The target was the bacterial Transcription regulator PadR N-terminal domain-containing protein.

Target sequence: MDIQVPTVVLDGTVLSILSKEDTYGYVITKTVQEHLNISESTMYPVLRRLKKNNYLTNYDEPFEGRIRRYYHITDEGVARLAEIRTAWSDFDKSVNALLEGE

Starting antibody Fv, with VH and VL each numbered sequentially: VH: EVQLVESGGGLVKPGGSLRLSCAASGFTFSKYLIHWVRQTPEKRLEWVATIFPKGKYTYFPDSVKGRFTISRDNAKNSLYLQMNSLRAEDTAVYYCARMDTDDDSGEGIGIGVWGQGTTVTVSS VL: DIVMTQTPLSLSVTPGQPASISCKSSQRLVDEMGYNHLNWYLQKPGQSPQLLIYYGSKRASGVPDRFSGSGSGTDFTLKISRVEAEDVGVYYCMQTLSVLLTFGGGTKVEIK

Folding the sequences together gives this model.
């Protein structure tokens, strides 16, 4: 049984990956897929939305003879990530209280 | 309107030098990887230089390496190709070319914007 | 360098008939995401080249659907389902997998 991942949680996972280091779309997608059952087609809209909202910027650099587009989390993105972490912590506590039978 | 306009072409003798310019408008020039591509009289297309958005990385094929340099002035939306030690085989129409990117993957997809070209003739 | 080999060198096509152009690369053009970094360009008489196809099969904006690209790895094909007079020109393939860009030799398409 799969729990559907809310859009805001996907946003948070991408921002969290980028808060640790700049990387490119393939690595972001594979890192999320290691933990969540989501498709590549789901991930690209996440990147586009986060960039449109100024939570990310991008830049092109060479890597192993190829052109790679790297993503970088902005200060606005860091603040957004903190908001998402707080919202998730509150949600997680509430759901656990009910599921655990307090 | 997105535009690239080349200038600086002309007739030059073998061993001479020439500087090409490309003026960009209608887009955020500093965000794009830009190329120079030439078309020979035989209608072959040959890539001759690439410069990355910040100007730090440049690439050339062996045929022009050491003779050509590429630079950009992002404040002026301008790209330059300095051509030294010119040879007859450098005779071509030179295009300024913008690499477009795929919004989904972020990868370069191809040259979506071409200038009109400027003609360089290297002849005795 | 990645060598791009185009065939044929030229085509004469009756209007309304199909045309097919082949491009072969000296190494695979697929990336780790499965995308083929192969472009097709058309240069009409007196014009600069224009992008027709990227990723081997995706049409650029404004390109009619009579143009289709197919193939994978090292073998690629551009098809024009019904050639029109405005399709006359020279077609080039190009790879963008390497930062060292390389073009095919070109295929001239004419109406007979």
């Amino acid at each position: 049984m799969d729990i559907q991942v809310p859009t805001v949680v996907l946003d948070g996972t991408v921002l969290s990956i980028l808060s640790k280091e700049d990387t490119y779309g393939y690595v972001i997608t594979k890192t999320v897929q290691e933990h969540l059952n989501i498709s590549e087609s789901t991930m690209y809209p996440v990147l586009r939305r986060l960039k449109k909202n100024n939570y990310l910027t991008n830049y092109d650099e060479p890597f192993e003879g190829r052109i790679r587009r790297y993503y970088h989390i902005t200060d606005e993105g860091v603040a957004r990530l903190a908001e998402i972490r707080t919202a998730w912590s509150d949600f997680d506590k509430s759901v656990n209280a009910l599921l655990e039978g307090e | 309107e997105v535009q690239l306009v080349e200038s600086g072409g002309g007739l030059v003798k073998p061993g001479g030098s020439l500087r090409l310019s490309c003026a960009a408008s209608g887009f955020t020039f500093s965000k794009y990887l830009i190329h120079w591509v030439r078309q020979t009289p035989e209608k072959r297309l040959e890539w001759v230089a690439t410069i990355f958005p910040k100007g730090k990385y440049t690439y050339f094929p062996d045929s022009v390496k050491g003779r050509f340099t590429i630079s950009r002035d992002n404040a002026k939306n301008s790209l330059y190709l300095q051509m030294n030690s010119l040879r007859a085989e450098d005779t071509a129409v030179y295009y300024c070319a913008r690499m477009d990117t795929d919004d989904d993957s972020g990868e370069g997809i191809g040259i979506g914007v071409w200038g009109q070209g400027t003609t360089v003739t290297v002849s005795s | 360098d990645i060598v791009m080999t185009q065939t044929p060198l030229s085509l004469s096509v009756t209007p309304g008939q199909p045309a097919s152009i082949s491009c072969k690369s000296s190494q695979r053009l697929v990336d780790e995401m499965g995308y083929n970094h192969l472009n097709w360009y058309l240069q009409k008489p007196g014009q600069s080249p224009q992008l027709l196809i990227y990723y081997g099969s995706k049409r650029a904006s404004g390109v009619p659907d009579r143009f289709s690209g197919s193939g994978s790895g090292t073998d690629f094909t551009l098809k024009i389902s019904r050639v029109e007079a405005e399709d006359v020109g020279v077609y080039y393939c190009m790879q963008t997998l390497s930062v060292l860009l390389t073009f095919g030799g070109g295929t001239k398409v004419e109406i007979k």

All structures and rankings described here were computed, and none reflects a measured affinity.

The first variant, VH T101->I in CDR-H3, ranked higher than the start and was kept. Threonine had lain against target R69 and hydrogen-bonded to it, whereas isoleucine made no consistent contact with the target. The contacts therefore did not explain the gain.

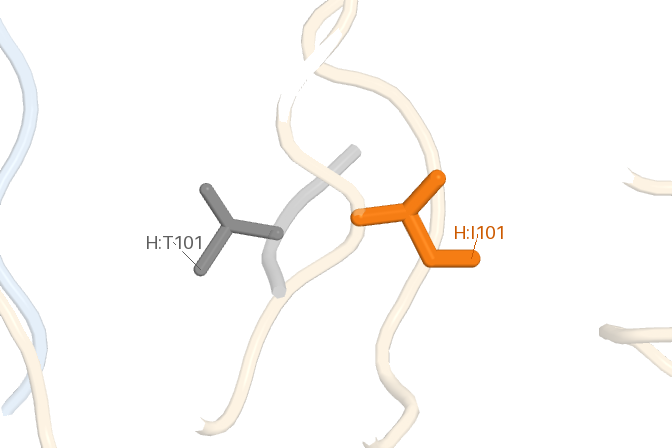
VH T101->I, with the old side chain in gray and the new in orange; target residues, blue in the close-ups, are too distant to appear here. In every panel, a dashed line is a polar contact in that particular model; only those that persist from model to model count as bonds in the text.

Adding VH G108->D in the same loop gave a lower rank, and the swap was dropped. Glycine had grazed target R69, and aspartate only grazed target I67, although VH D104 gained a salt bridge to target R48. An unpaired charge beside a hydrophobic side chain may have cost more than that bridge returned.

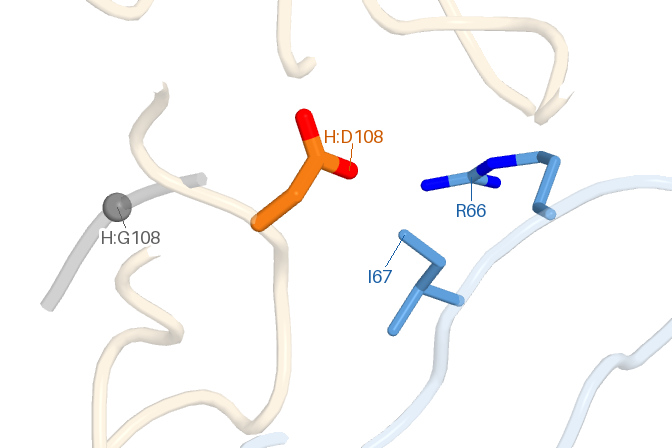
VH G108->D beside target R66 and I67.

VH Y57->F in CDR-H2 ranked level with the best design so far and was not taken up. Both rings rested on target P62, suggesting that the aromatic surface did the work and the hydroxyl added little.

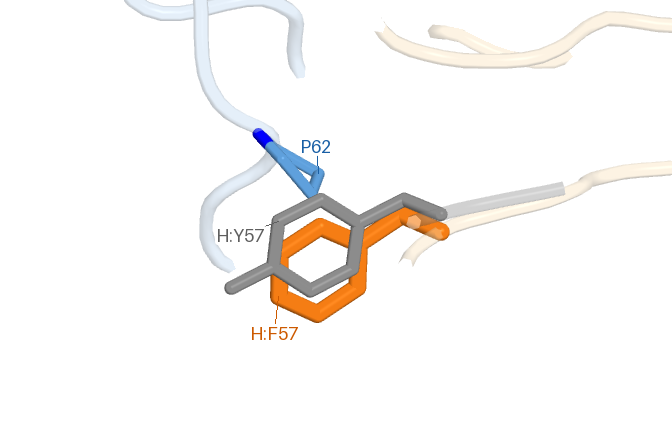
VH Y57->F with target P62.

The next variant paired VL E32->P in CDR-L1 with VL S98->G in CDR-L3, and it ranked lower. Proline kept the contact with target Y26 but gave up glutamate's salt bridge to target R66, while glycine, like serine, only skimmed the target around G65. VH E107 and VL D31 picked up bridges to R66, but VL V99 lost contact with target I67. The missing charge or altered loop flexibility could have been responsible. The swaps were not tested apart, and neither was kept.

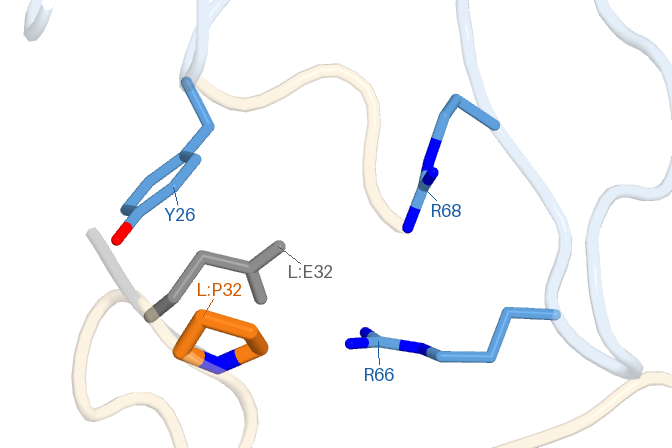
VL E32->P near target Y26, R66 and R68.

With VH S105->G in CDR-H3, the rank was essentially unchanged, so serine stayed. It had touched target R48 and hydrogen-bonded to it through the backbone. Glycine merely brushed target Y44, while VH L33 gained contact with target D60. Serine's hold on R48 thus seemed dispensable.

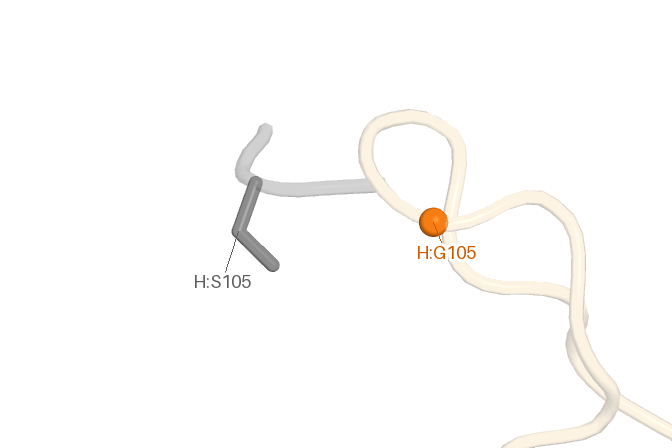
VH S105->G, with no target residue near enough to be drawn.

At the same position, VH S105->V ranked higher and was carried forward. In place of serine's contacts with target R48, valine formed a backbone-to-backbone hydrogen bond with target Y26, and VH E107 and VL D31 gained salt bridges to target R66. A beta-branched side chain restricts the backbone more than serine or glycine does, so valine may have favored a loop shape that suited this surface.

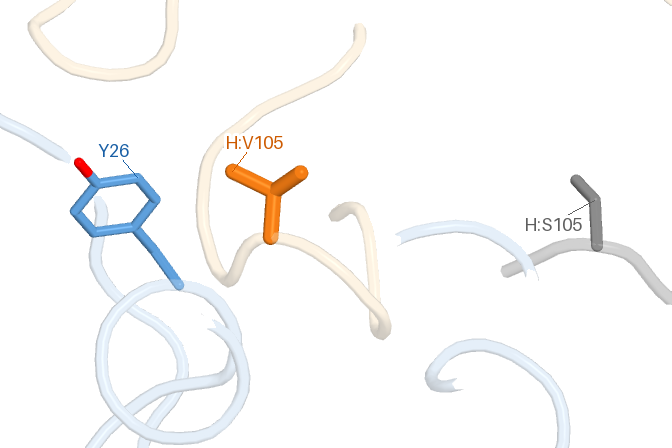
VH S105->V beside target Y26.

VH I101->E ranked lower than the best design so far, leaving isoleucine in place. By this stage isoleucine lay against target D60, I67 and R69. Glutamate formed salt bridges with target K51 and R69, but the pose shifted, and VH D103 lost its own bridge to R69 and its backbone hydrogen bond to target Y71. New contacts elsewhere, including a bridge from VL E32 to target R68, did not compensate. Since isoleucine had also outranked threonine, the position appeared to prefer a hydrophobic residue, even with positive charges nearby.

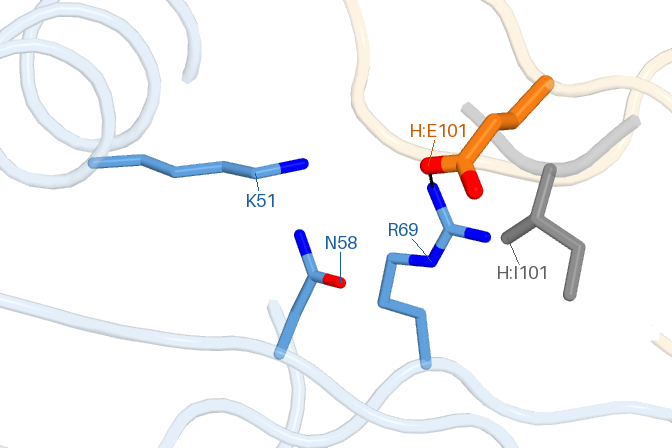
VH I101->E with target K51, N58 and R69.

A variant combining VH G108->P in CDR-H3 with VL T96->V in CDR-L3 ranked higher, and both swaps were retained. Proline settled against target I67, which glycine had scarcely reached, while neither residue at VL 96 had a lasting target contact. Target Y44 gained contact with VH V105 and a hydrogen bond from VL Y35, and VL M33 reached target E40. In exchange, VH M99 and VH I101 left I67, and VH D103 lost its bond to target Y71. Proline plausibly stiffened the loop and offered I67 the nonpolar surface that aspartate had not, but the credit could not be assigned to either swap alone.

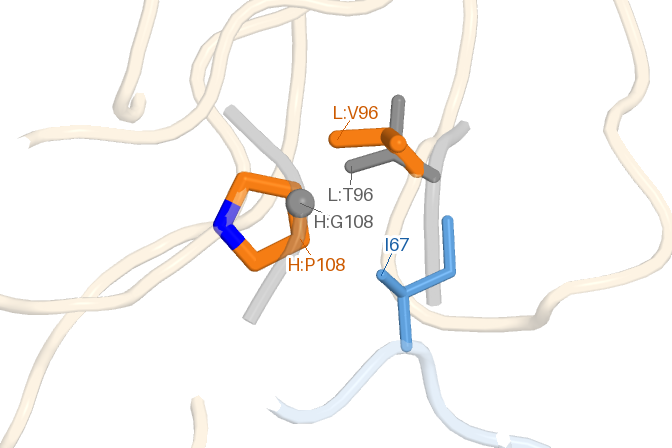
VH G108->P and VL T96->V, with target I67.

Together, VL M33->I in CDR-L1 and VL L97->Y in CDR-L3 lowered the rank and were discarded. The long, flexible methionine had spanned target Y26, T29 and E40, whereas isoleucine reached only Y26. Tyrosine still lay against target R66 but lacked leucine's backbone hydrogen bond to it. Either loss could have accounted for the drop.

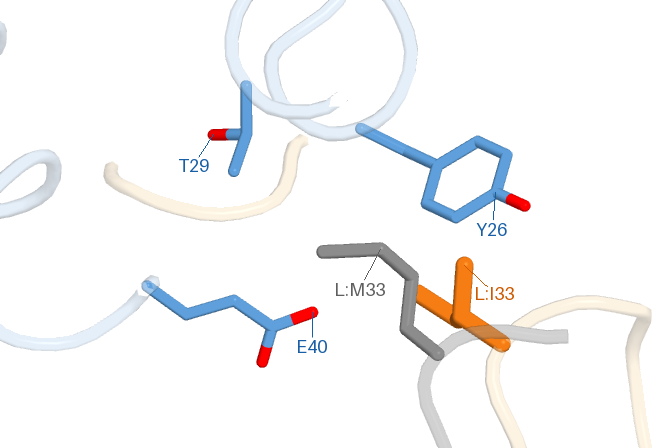
VL M33->I near target Y26, T29 and E40.

VH V105->I made no real difference to the rank, and valine remained. Both side chains leaned on target Y44. Both are also hydrophobic and beta-branched, and the extra carbon apparently had little to add.

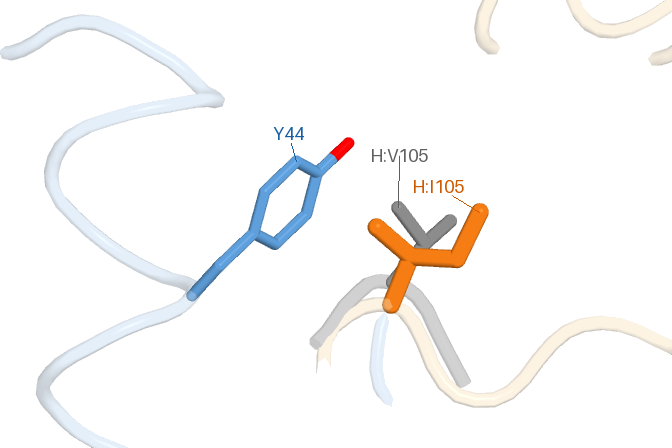
VH V105->I beside target Y44.

The pairing of VH Y59->N in CDR-H2 with VL S98->T ranked about even with the best design so far and was not adopted. Asparagine gave up tyrosine's contact with target P62, and threonine grazed target G65 just as serine had. Unless the swaps offset each other, this ring mattered little, perhaps because VH F52 and VH Y57 also covered P62.

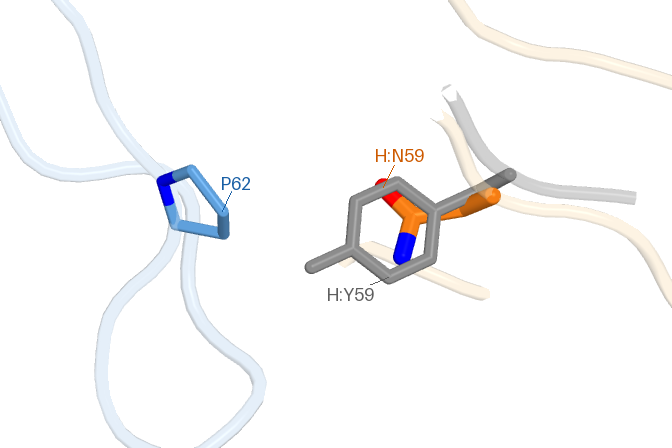
VH Y59->N with target P62.

VL V99->W in CDR-L3 ranked lower and was set aside. Valine had fitted against target G65 and I67 while making a backbone-to-backbone hydrogen bond with G65. Tryptophan spread over target P62, G65, R66 and I67, but that bond disappeared, as did the contact between VL M33 and target E40. The bulky ring probably held the backbones apart, a cost that wider contact did not repay.

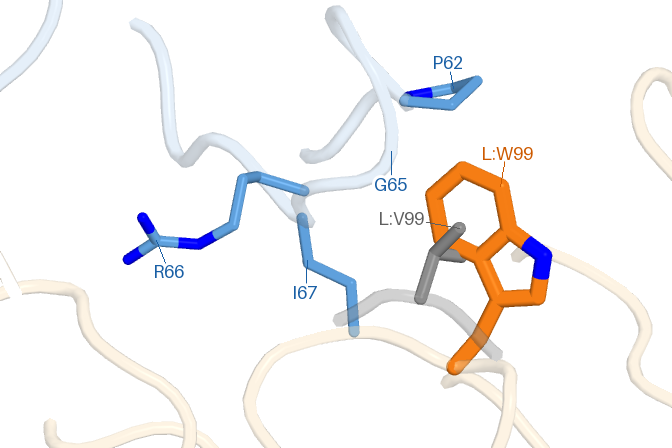
VL V99->W among target P62, G65, R66 and I67.

The rank held about steady with VH P53->L in CDR-H2, so proline was kept. It had only just reached target D60, whereas leucine lay against target Y59 and D60. The added contact along this strand brought no predicted benefit.

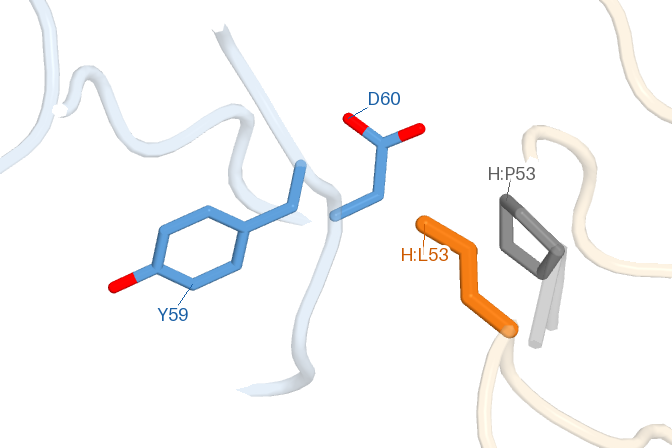
VH P53->L beside target Y59 and D60.

VH L33->I in CDR-H1 ranked higher and became part of the best design so far. Leucine had touched target D60 and I67, while isoleucine touched only I67, and VH E107 lost a salt bridge to target R68. Isoleucine's shape may have suited I67 better, but the contacts showed only losses and left the gain unexplained.

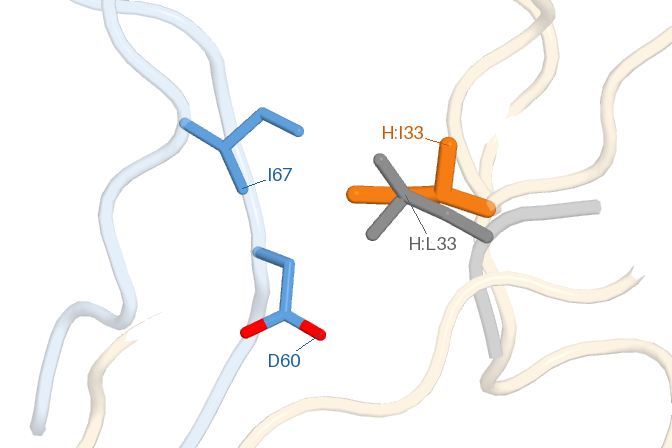
VH L33->I with target D60 and I67.

VL H37->Q in CDR-L1 left the rank much as it was and was not kept. Histidine had brushed target R66, glutamine had no steady partner on the target, and VL M33 slipped away from target T29. Neither lost contact seemed to count for much.

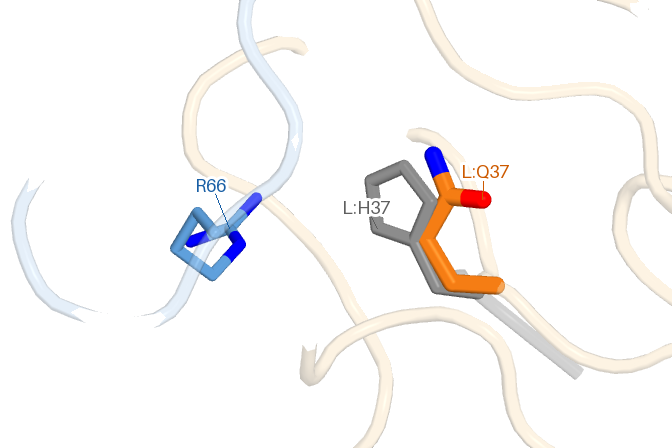
VL H37->Q near target R66.

The best design overall carried VH L33->I, VH T101->I, VH S105->V, VH G108->P and VL T96->V. It ranked far higher than the start, and its interface was predicted with confidence.

Its sequence: VH: EVQLVESGGGLVKPGGSLRLSCAASGFTFSKYIIHWVRQTPEKRLEWVATIFPKGKYTYFPDSVKGRFTISRDNAKNSLYLQMNSLRAEDTAVYYCARMDIDDDVGEPIGIGVWGQGTTVTVSS VL: DIVMTQTPLSLSVTPGQPASISCKSSQRLVDEMGYNHLNWYLQKPGQSPQLLIYYGSKRASGVPDRFSGSGSGTDFTLKISRVEAEDVGVYYCMQVLSVLLTFGGGTKVEIK

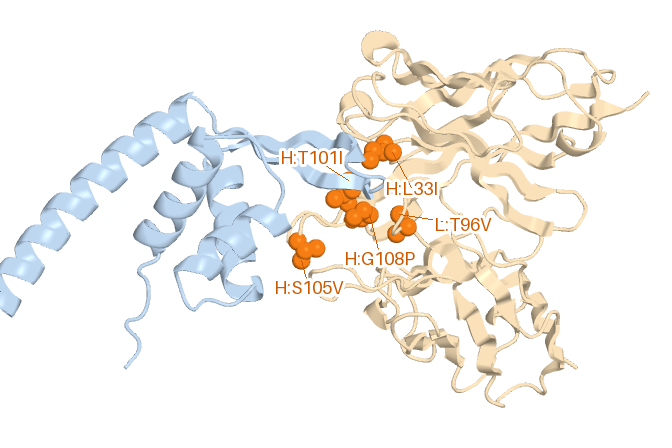
The whole final complex, with the target in pale blue, the binder in pale orange and the side chains that differ from the start as orange spheres.

The predictions favored a binder that covered the target's exposed strand residues with hydrophobic side chains. In the final model, target I67 was surrounded by VH I33, VH F52, VH P108 and VL V99, and target P62 lay against the CDR-H2 aromatics. Isoleucine was preferred at VH 101, against target D60 and R69. On the helical side, valine or isoleucine suited VH 105 at target Y44, which also took a hydrogen bond from VL Y35, while the long VL M33 reached across target Y26, T29 and E40.

The favored design also met the target's basic residues with acids: VH D103 at K51 and R69, VH D104 at R48, and VL E32 at R66 and R68. Backbone hydrogen bonds from VL L97 and VL V99 held target R66 and G65, respectively. The predictions argued against an acid at VH 101 or VH 108 and against tryptophan's bulk at VL 99. Less certainly, because the swaps came in pairs, they also disfavored giving up the charge of VL E32, the reach of VL M33 or the backbone bond of VL L97.